User: How does this minibinder sit on its target, a sulfurtransferase from Trypanosomatidae?

Target: MQHLTYAAMKALVTKKLSGDLHMCILDVRSTDEVAGGAIPASVNVPLDQLETALQLTADEFRKKYSAPKPEVSDHVVTYCLRGMRAERAAAALHSSGYRNVDVYPGSWAEWSEQEKCAA

Starting design: SEQEKLEKEVYKILKKLEKLVNKLKKSKLSDEDRLKKVREIGKVDDKLYDKMDKIGFFNLEIKEKVQSYGNFLMNERNRLEERIKKKKAAQ

Advisor: All structures and binding outcomes here are predictions from modeled complexes, not measurements. The binder's second and third helices face the target's Cys80–Gly83 loop and the helix after it. On helix 2, binder Asp53 hydrogen-bonds to the target backbone from Leu81 through Met84 and forms a salt bridge with Arg85. On helix 3, binder Met74 rests against target Ala91 and Ser95, while binder Arg77 pairs with target Glu51.

User: With that as the parent sequence, what does the binder mutation Lys54→Asp do?

Advisor: Lys54, on helix 2, touches target Glu33 and Arg85. The mutation is predicted to diminish binding. Aspartate keeps only the backbone hydrogen bond to target Arg82, and its charge may repel Glu33.

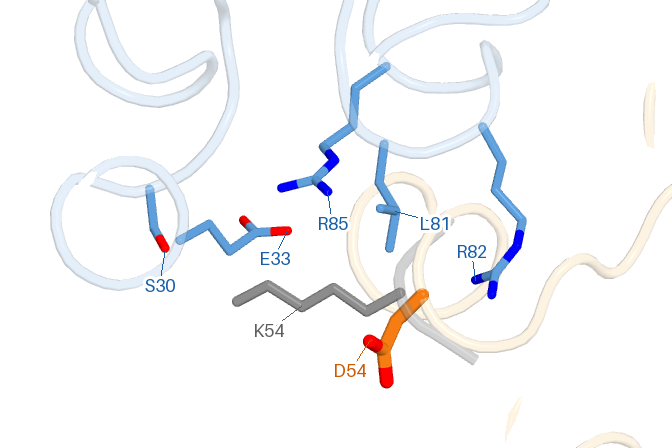
Lys54→Asp near target Glu33, Arg82 and Arg85, with the old side chain gray, the new one orange and target residues blue. Only one of the repeated predictions is pictured each time, with dashes for its possible hydrogen bonds; some don't hold up in repeat predictions, and the text doesn't count them.

User: And Tyr49→Ile?

Advisor: Tyr49, on helix 2, lies against target Met84 and Arg88. Predicted affinity rises, making this variant the parent sequence. Isoleucine contacts target Met84 and Arg85, and binder Asp46 gains a salt bridge to target Arg88. The smaller hydrophobic side chain may fit better, outweighing polar contacts lost elsewhere.

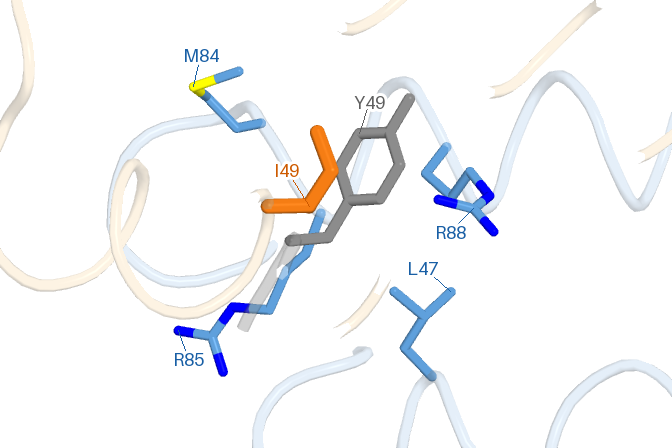
Tyr49→Ile beside target Met84, Arg85 and Arg88.

User: What about Gly56→Leu/Arg77→Ala?

Advisor: Gly56, in a binder loop, grazes target Arg82, and Arg77 pairs with target Glu51. Predicted binding is much weaker. Leucine reaches Arg82, but alanine loses the salt bridge. That loss or reduced loop flexibility could be responsible.

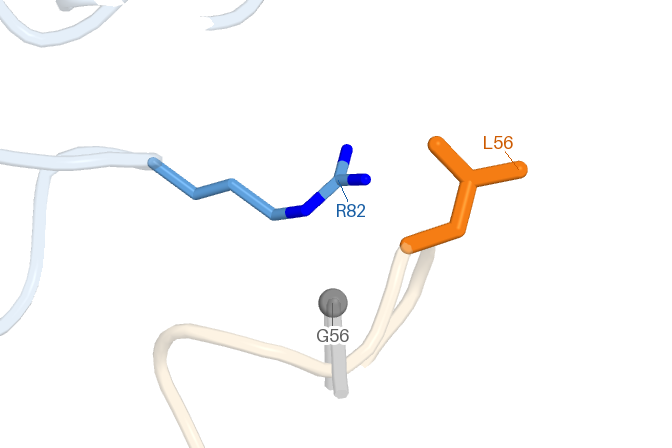
Gly56→Leu beside target Arg82.

User: Asp53→Trp/Ile55→Gln?

Advisor: Asp53 grips the target loop, while Ile55, also on helix 2, brushes target Arg82. Predicted affinity falls sharply, and the binder cannot be placed reliably. Tryptophan is probably too bulky for aspartate's polar site.

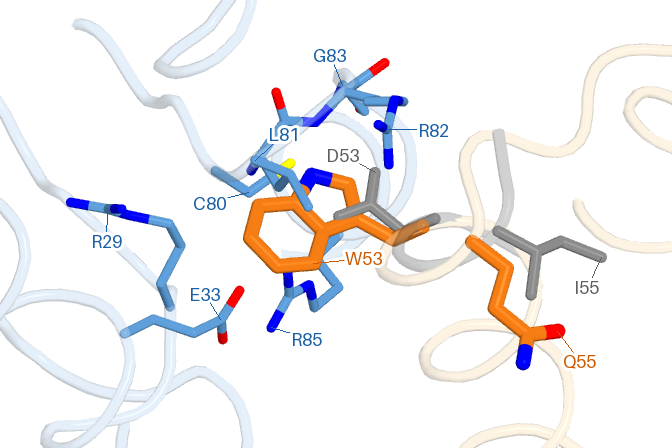
Asp53→Trp/Ile55→Gln overlaid on the parent's pose, near target Arg82 and Arg85.

User: Asp53→Glu/Lys54→Glu?

Advisor: Both original residues contact target Arg82 and Arg85. The pair is predicted to destabilize the complex greatly. Glu53 still bonds to the target backbone and Arg85, but Glu54 hardly reaches Arg82. Extra length at 53 or negative charge at 54 may be costly.

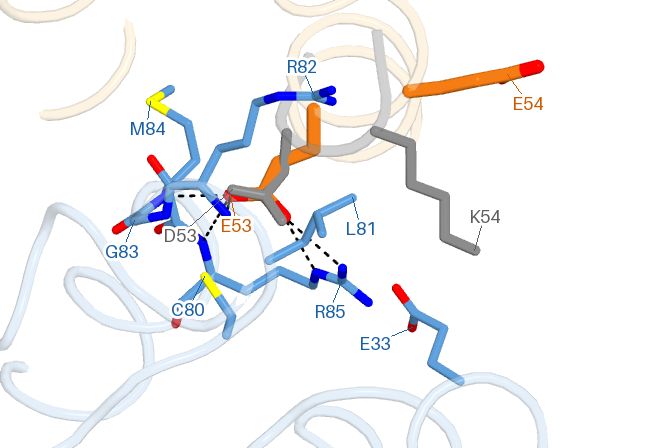
Asp53→Glu/Lys54→Glu near target Glu33, Arg82 and Arg85.

User: How does Asp50→Pro/Met52→Arg fare?

Advisor: On helix 2, Asp50 pairs with target Arg85 and Met52 touches target Met84. Predicted binding is far weaker, with no dependable pose. Proline may disrupt the helix, and arginine brings charge to a hydrophobic contact.

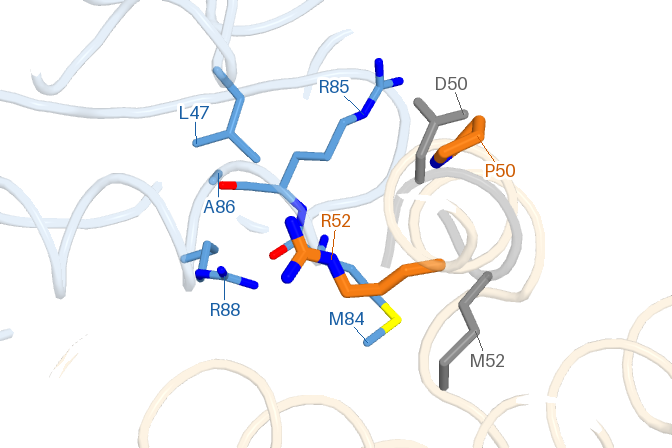
Asp50→Pro/Met52→Arg overlaid on the parent's pose, near target Met84 and Arg85.

User: Asp53→Lys/Lys54→Glu?

Advisor: Asp53 forms a salt bridge with target Arg85, which Lys54 also touches. Predicted affinity falls steeply, and the binder's placement becomes uncertain. Lysine at 53 would likely repel Arg85, and its side chain cannot accept the loop's hydrogen bonds.

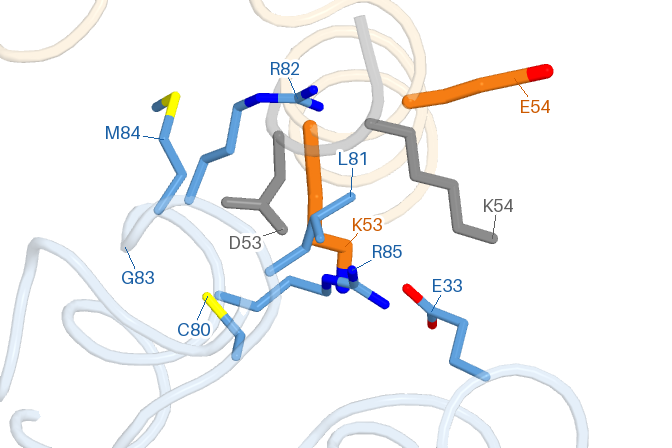
Asp53→Lys/Lys54→Glu overlaid on the parent's pose, near target Glu33, Arg82 and Arg85.

User: Ile49→His/Gly56→Asp?

Advisor: Ile49 sits against target Met84 and Arg85, and Gly56 skims target Arg82. These mutations are predicted to diminish binding greatly. No reliable pose emerges, though the more polar histidine may suit Met84 poorly.

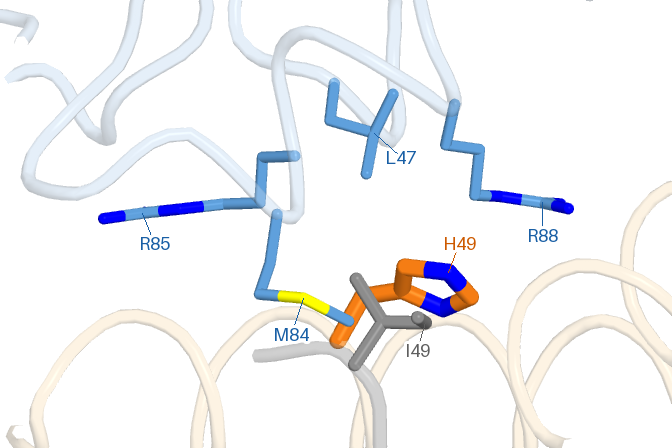
Ile49→His among target Met84, Arg85 and Arg88.

User: What about Met52→Gln alone?

Advisor: Met52 leans on target Met84. Predicted binding is much weaker. Glutamine still touches Met84, but binder Lys63 loses that contact and binder Met74 loses target Ala92. Since the side chains are similar in size, hydrophobic character probably matters here.

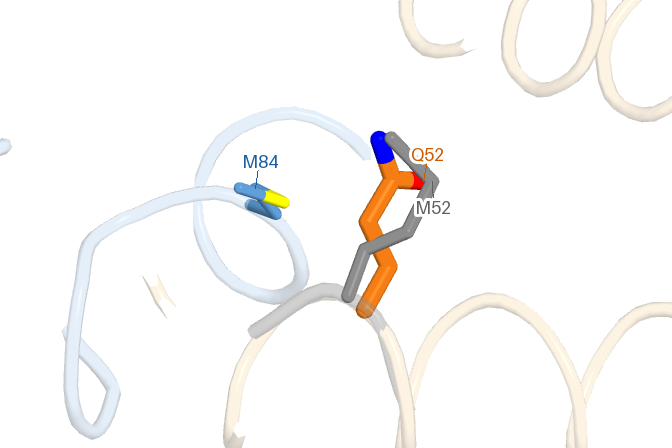
Met52→Gln beside target Met84.

User: Asp46→Asn/Gln67→Met?

Advisor: Asp46, on helix 2, pairs with target Arg88, while Gln67, on helix 3, grazes target Glu87 and Arg88. The mutations are predicted to stabilize the complex, and both are kept. Asn46 gives up the salt bridge, Met67 meets target Met84, and binder Lys63 regains a salt bridge to target Glu87. Fuller burial of Met84 is a plausible reason.

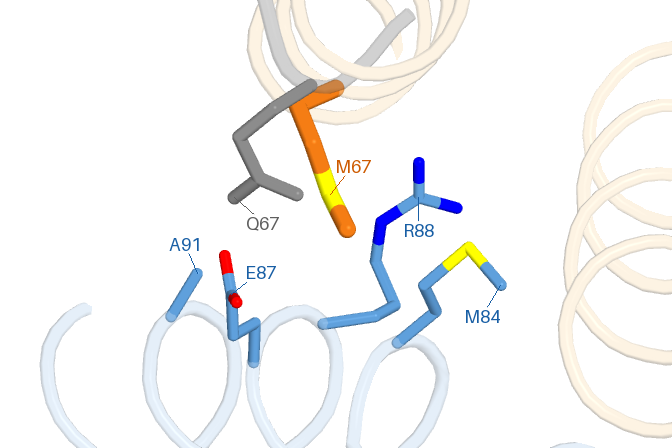
Gln67→Met near target Met84, Glu87 and Arg88.

User: Lys54→Tyr/Met74→Glu?

Advisor: Lys54 now pairs with target Glu33, and Met74 covers target Ala91, Ala92 and Ser95. Predicted affinity falls substantially. Tyrosine touches Glu33 without a salt bridge, while glutamate hydrogen-bonds to Ser95 but leaves both alanines. Uncovering that nonpolar patch may contribute.

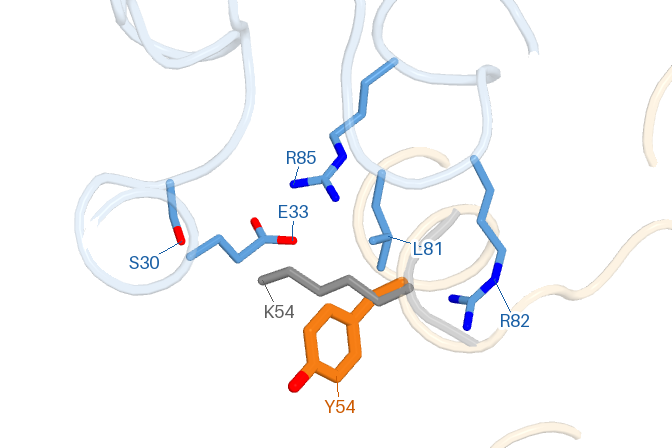
Lys54→Tyr near target Glu33, Arg82 and Arg85.

User: Phe57→Trp/Arg77→Lys?

Advisor: Phe57, in the binder loop, brushes target Met84, and Arg77 pairs with target Glu51. Predicted binding is far weaker. Tryptophan makes no lasting contact, and lysine loses the salt bridge, perhaps because it lacks arginine's reach.

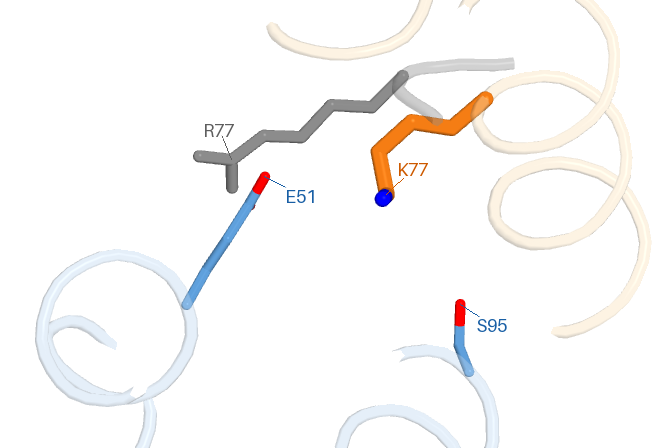
Arg77→Lys near target Glu51 and Ser95.

User: And Asp53→Glu/Gly70→Ala?

Advisor: Asp53 holds the target loop, and Gly70, on helix 3, scarcely meets target Arg88. The pair is predicted to destabilize the complex severely. Glu53 keeps similar bonds and Ala70 touches Arg88, but binder Asp45 loses its salt bridge there, and binder Lys54 loses its hold on target Arg82 and Arg85. Either larger side chain could be displacing its neighbors.

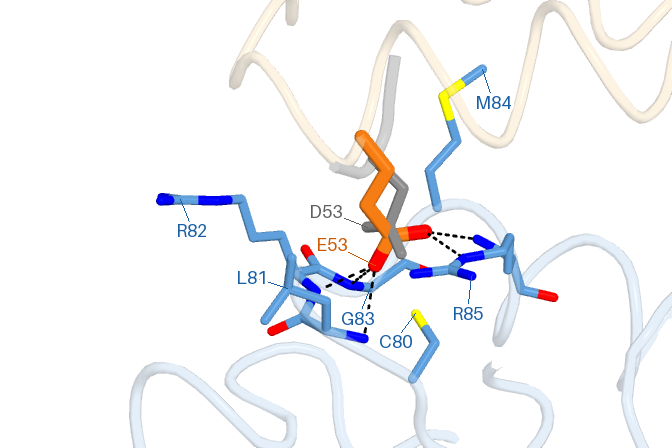
Asp53→Glu against target Cys80 through Arg85.

User: Asp50→Thr/Lys54→Ile?

Advisor: Asp50 pairs with target Arg85 but lies near the like-charged target Glu33, and Lys54 does the reverse. The mutations are predicted to boost binding and join the parent sequence. Thr50 touches Arg85, and Ile54 keeps the backbone hydrogen bond to target Arg82. Removing both repulsions may outweigh losing both salt bridges.

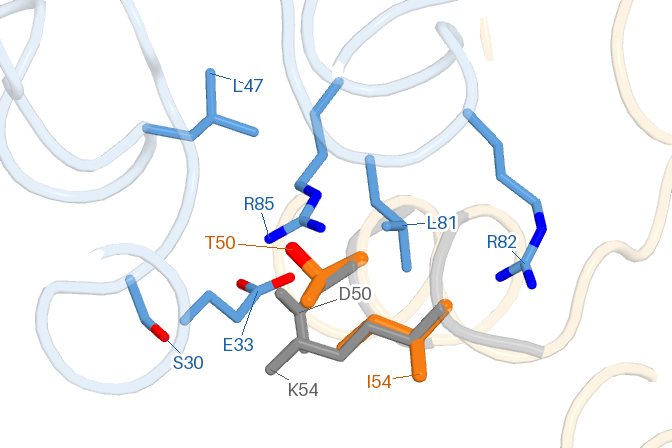
Asp50→Thr/Lys54→Ile near target Glu33, Arg82 and Arg85.

User: Asp45→Asn/Phe58→Lys?

Advisor: Asp45, on helix 2, pairs with target Arg88, and the binder loop's Phe58 contacts target Arg82 and Met84. Predicted binding is stronger, so both mutations carry forward. Neither new residue steadily touches the target, but binder Ile49, Val66 and Met67 gain contacts with target Arg85, Met84 and Arg88, respectively. The helices may settle more snugly, though the cause is unclear.

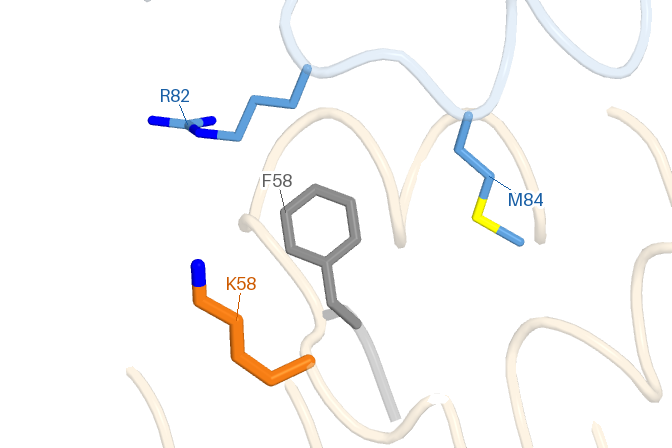
Phe58→Lys near target Arg82 and Met84.

User: Asn46→Asp/Val66→Leu?

Advisor: Asn46 touches target Leu47, and Val66, on helix 3, touches target Met84. Predicted affinity is essentially unchanged, so the parent sequence stays. Asp46 keeps its contact, Leu66 loses Met84, and binder Lys63 pairs with target Glu87, possibly in compensation.

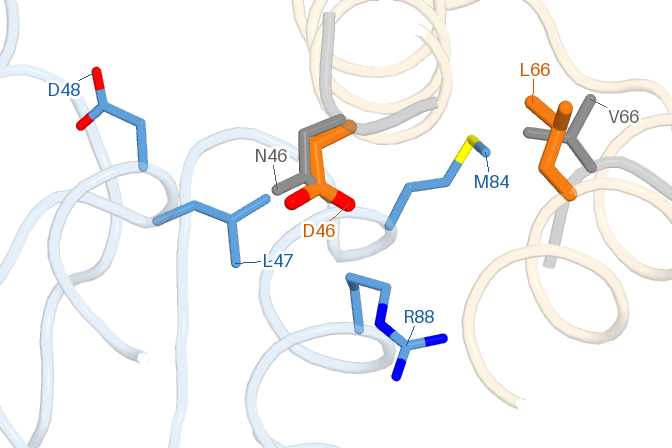
Asn46→Asp/Val66→Leu near target Leu47, Met84 and Arg88.

User: Asp53→Tyr/Gly56→Phe?

Advisor: Asp53 bonds to the target loop, whose Arg82 lightly touches binder Gly56. Predicted affinity falls sharply, leaving no trustworthy pose. An aromatic ring at 53 probably crowds the loop.

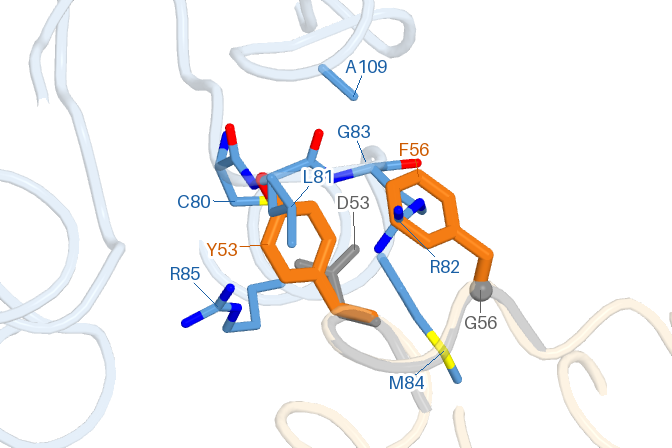
Asp53→Tyr/Gly56→Phe overlaid on the parent's pose, near target Cys80 through Arg85.

User: Asp53→Arg by itself?

Advisor: Asp53 engages the target backbone and Arg85. This mutation alone is predicted to diminish binding greatly, and the binder has no clear placement. A long, positive side chain likely suits neither the space nor the charge.

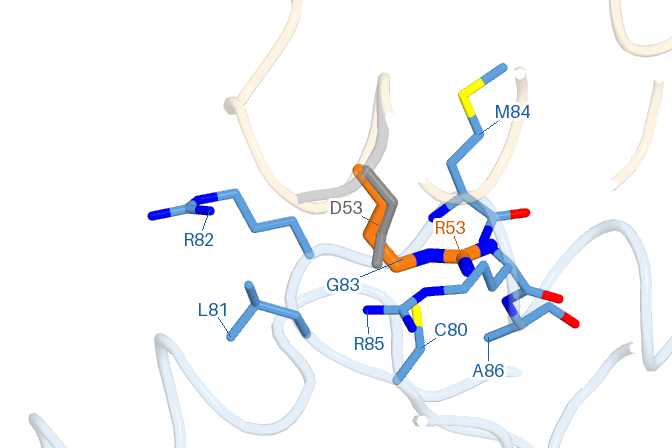
Asp53→Arg overlaid on the parent's pose, near target Cys80 through Ala86.

User: Asp53→Asn/Asn78→Arg?

Advisor: Asp53 holds the same site, and Asn78, on helix 3, hydrogen-bonds to target Ser95. Predicted binding is much weaker, and the pose is uncertain. Asparagine has aspartate's size without its charge, suggesting that charge matters, although Arg78 could also be responsible.

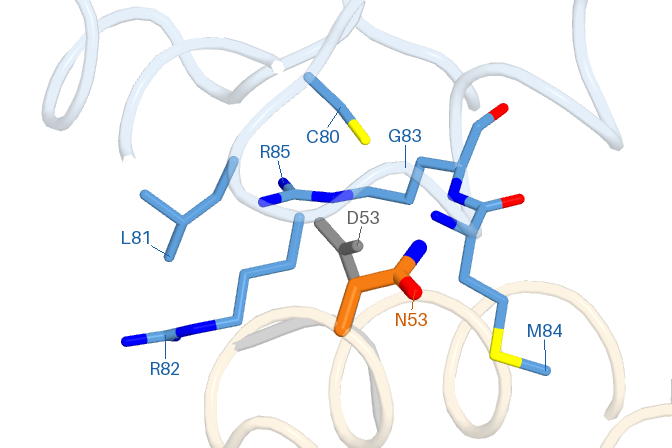
Asp53→Asn overlaid on the parent's pose, near target Cys80 through Arg85.

User: Which design is best overall, and what does this target want?

Advisor: The best carries Asp45→Asn/Asp46→Asn/Tyr49→Ile/Asp50→Thr/Lys54→Ile/Phe58→Lys/Gln67→Met, and its predicted binding is far stronger than the starting design's.

Final design: SEQEKLEKEVYKILKKLEKLVNKLKKSKLSDEDRLKKVREIGKVNNKLITKMDIIGFKNLEIKEKVMSYGNFLMNERNRLEERIKKKKAAQ

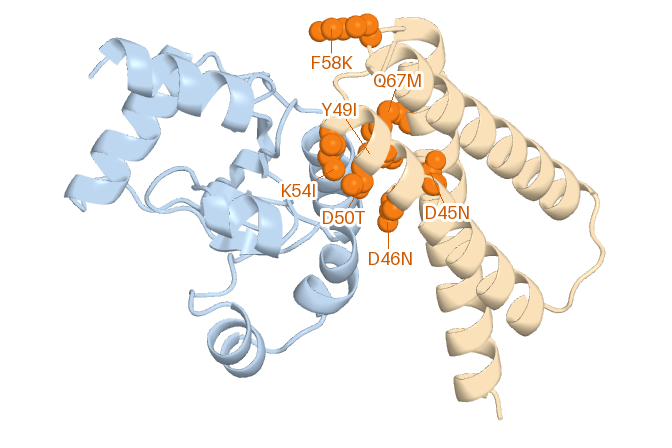
The final complex, with the target pale blue, the binder pale orange and side chains that differ from the start as orange spheres.

The predictions favor aspartate at binder position 53, where a short, negative side chain meets the target's loop backbone and Arg85. Around target Met84, they favor hydrophobic binder residues: Ile49 and Met52, each supported by a single mutation, and probably Met67. Paired mutations suggest keeping binder Met74 over target Ala91 and Ala92, binder Arg77 opposite target Glu51, and uncharged residues at binder positions 50 and 54, where the target presents both charges close together.

On the binder, the predictions argue against replacing Asp53, making position 52 polar or putting an acid at 54. Less certainly, they also disfavor proline in helix 2 and larger residues in place of Gly56.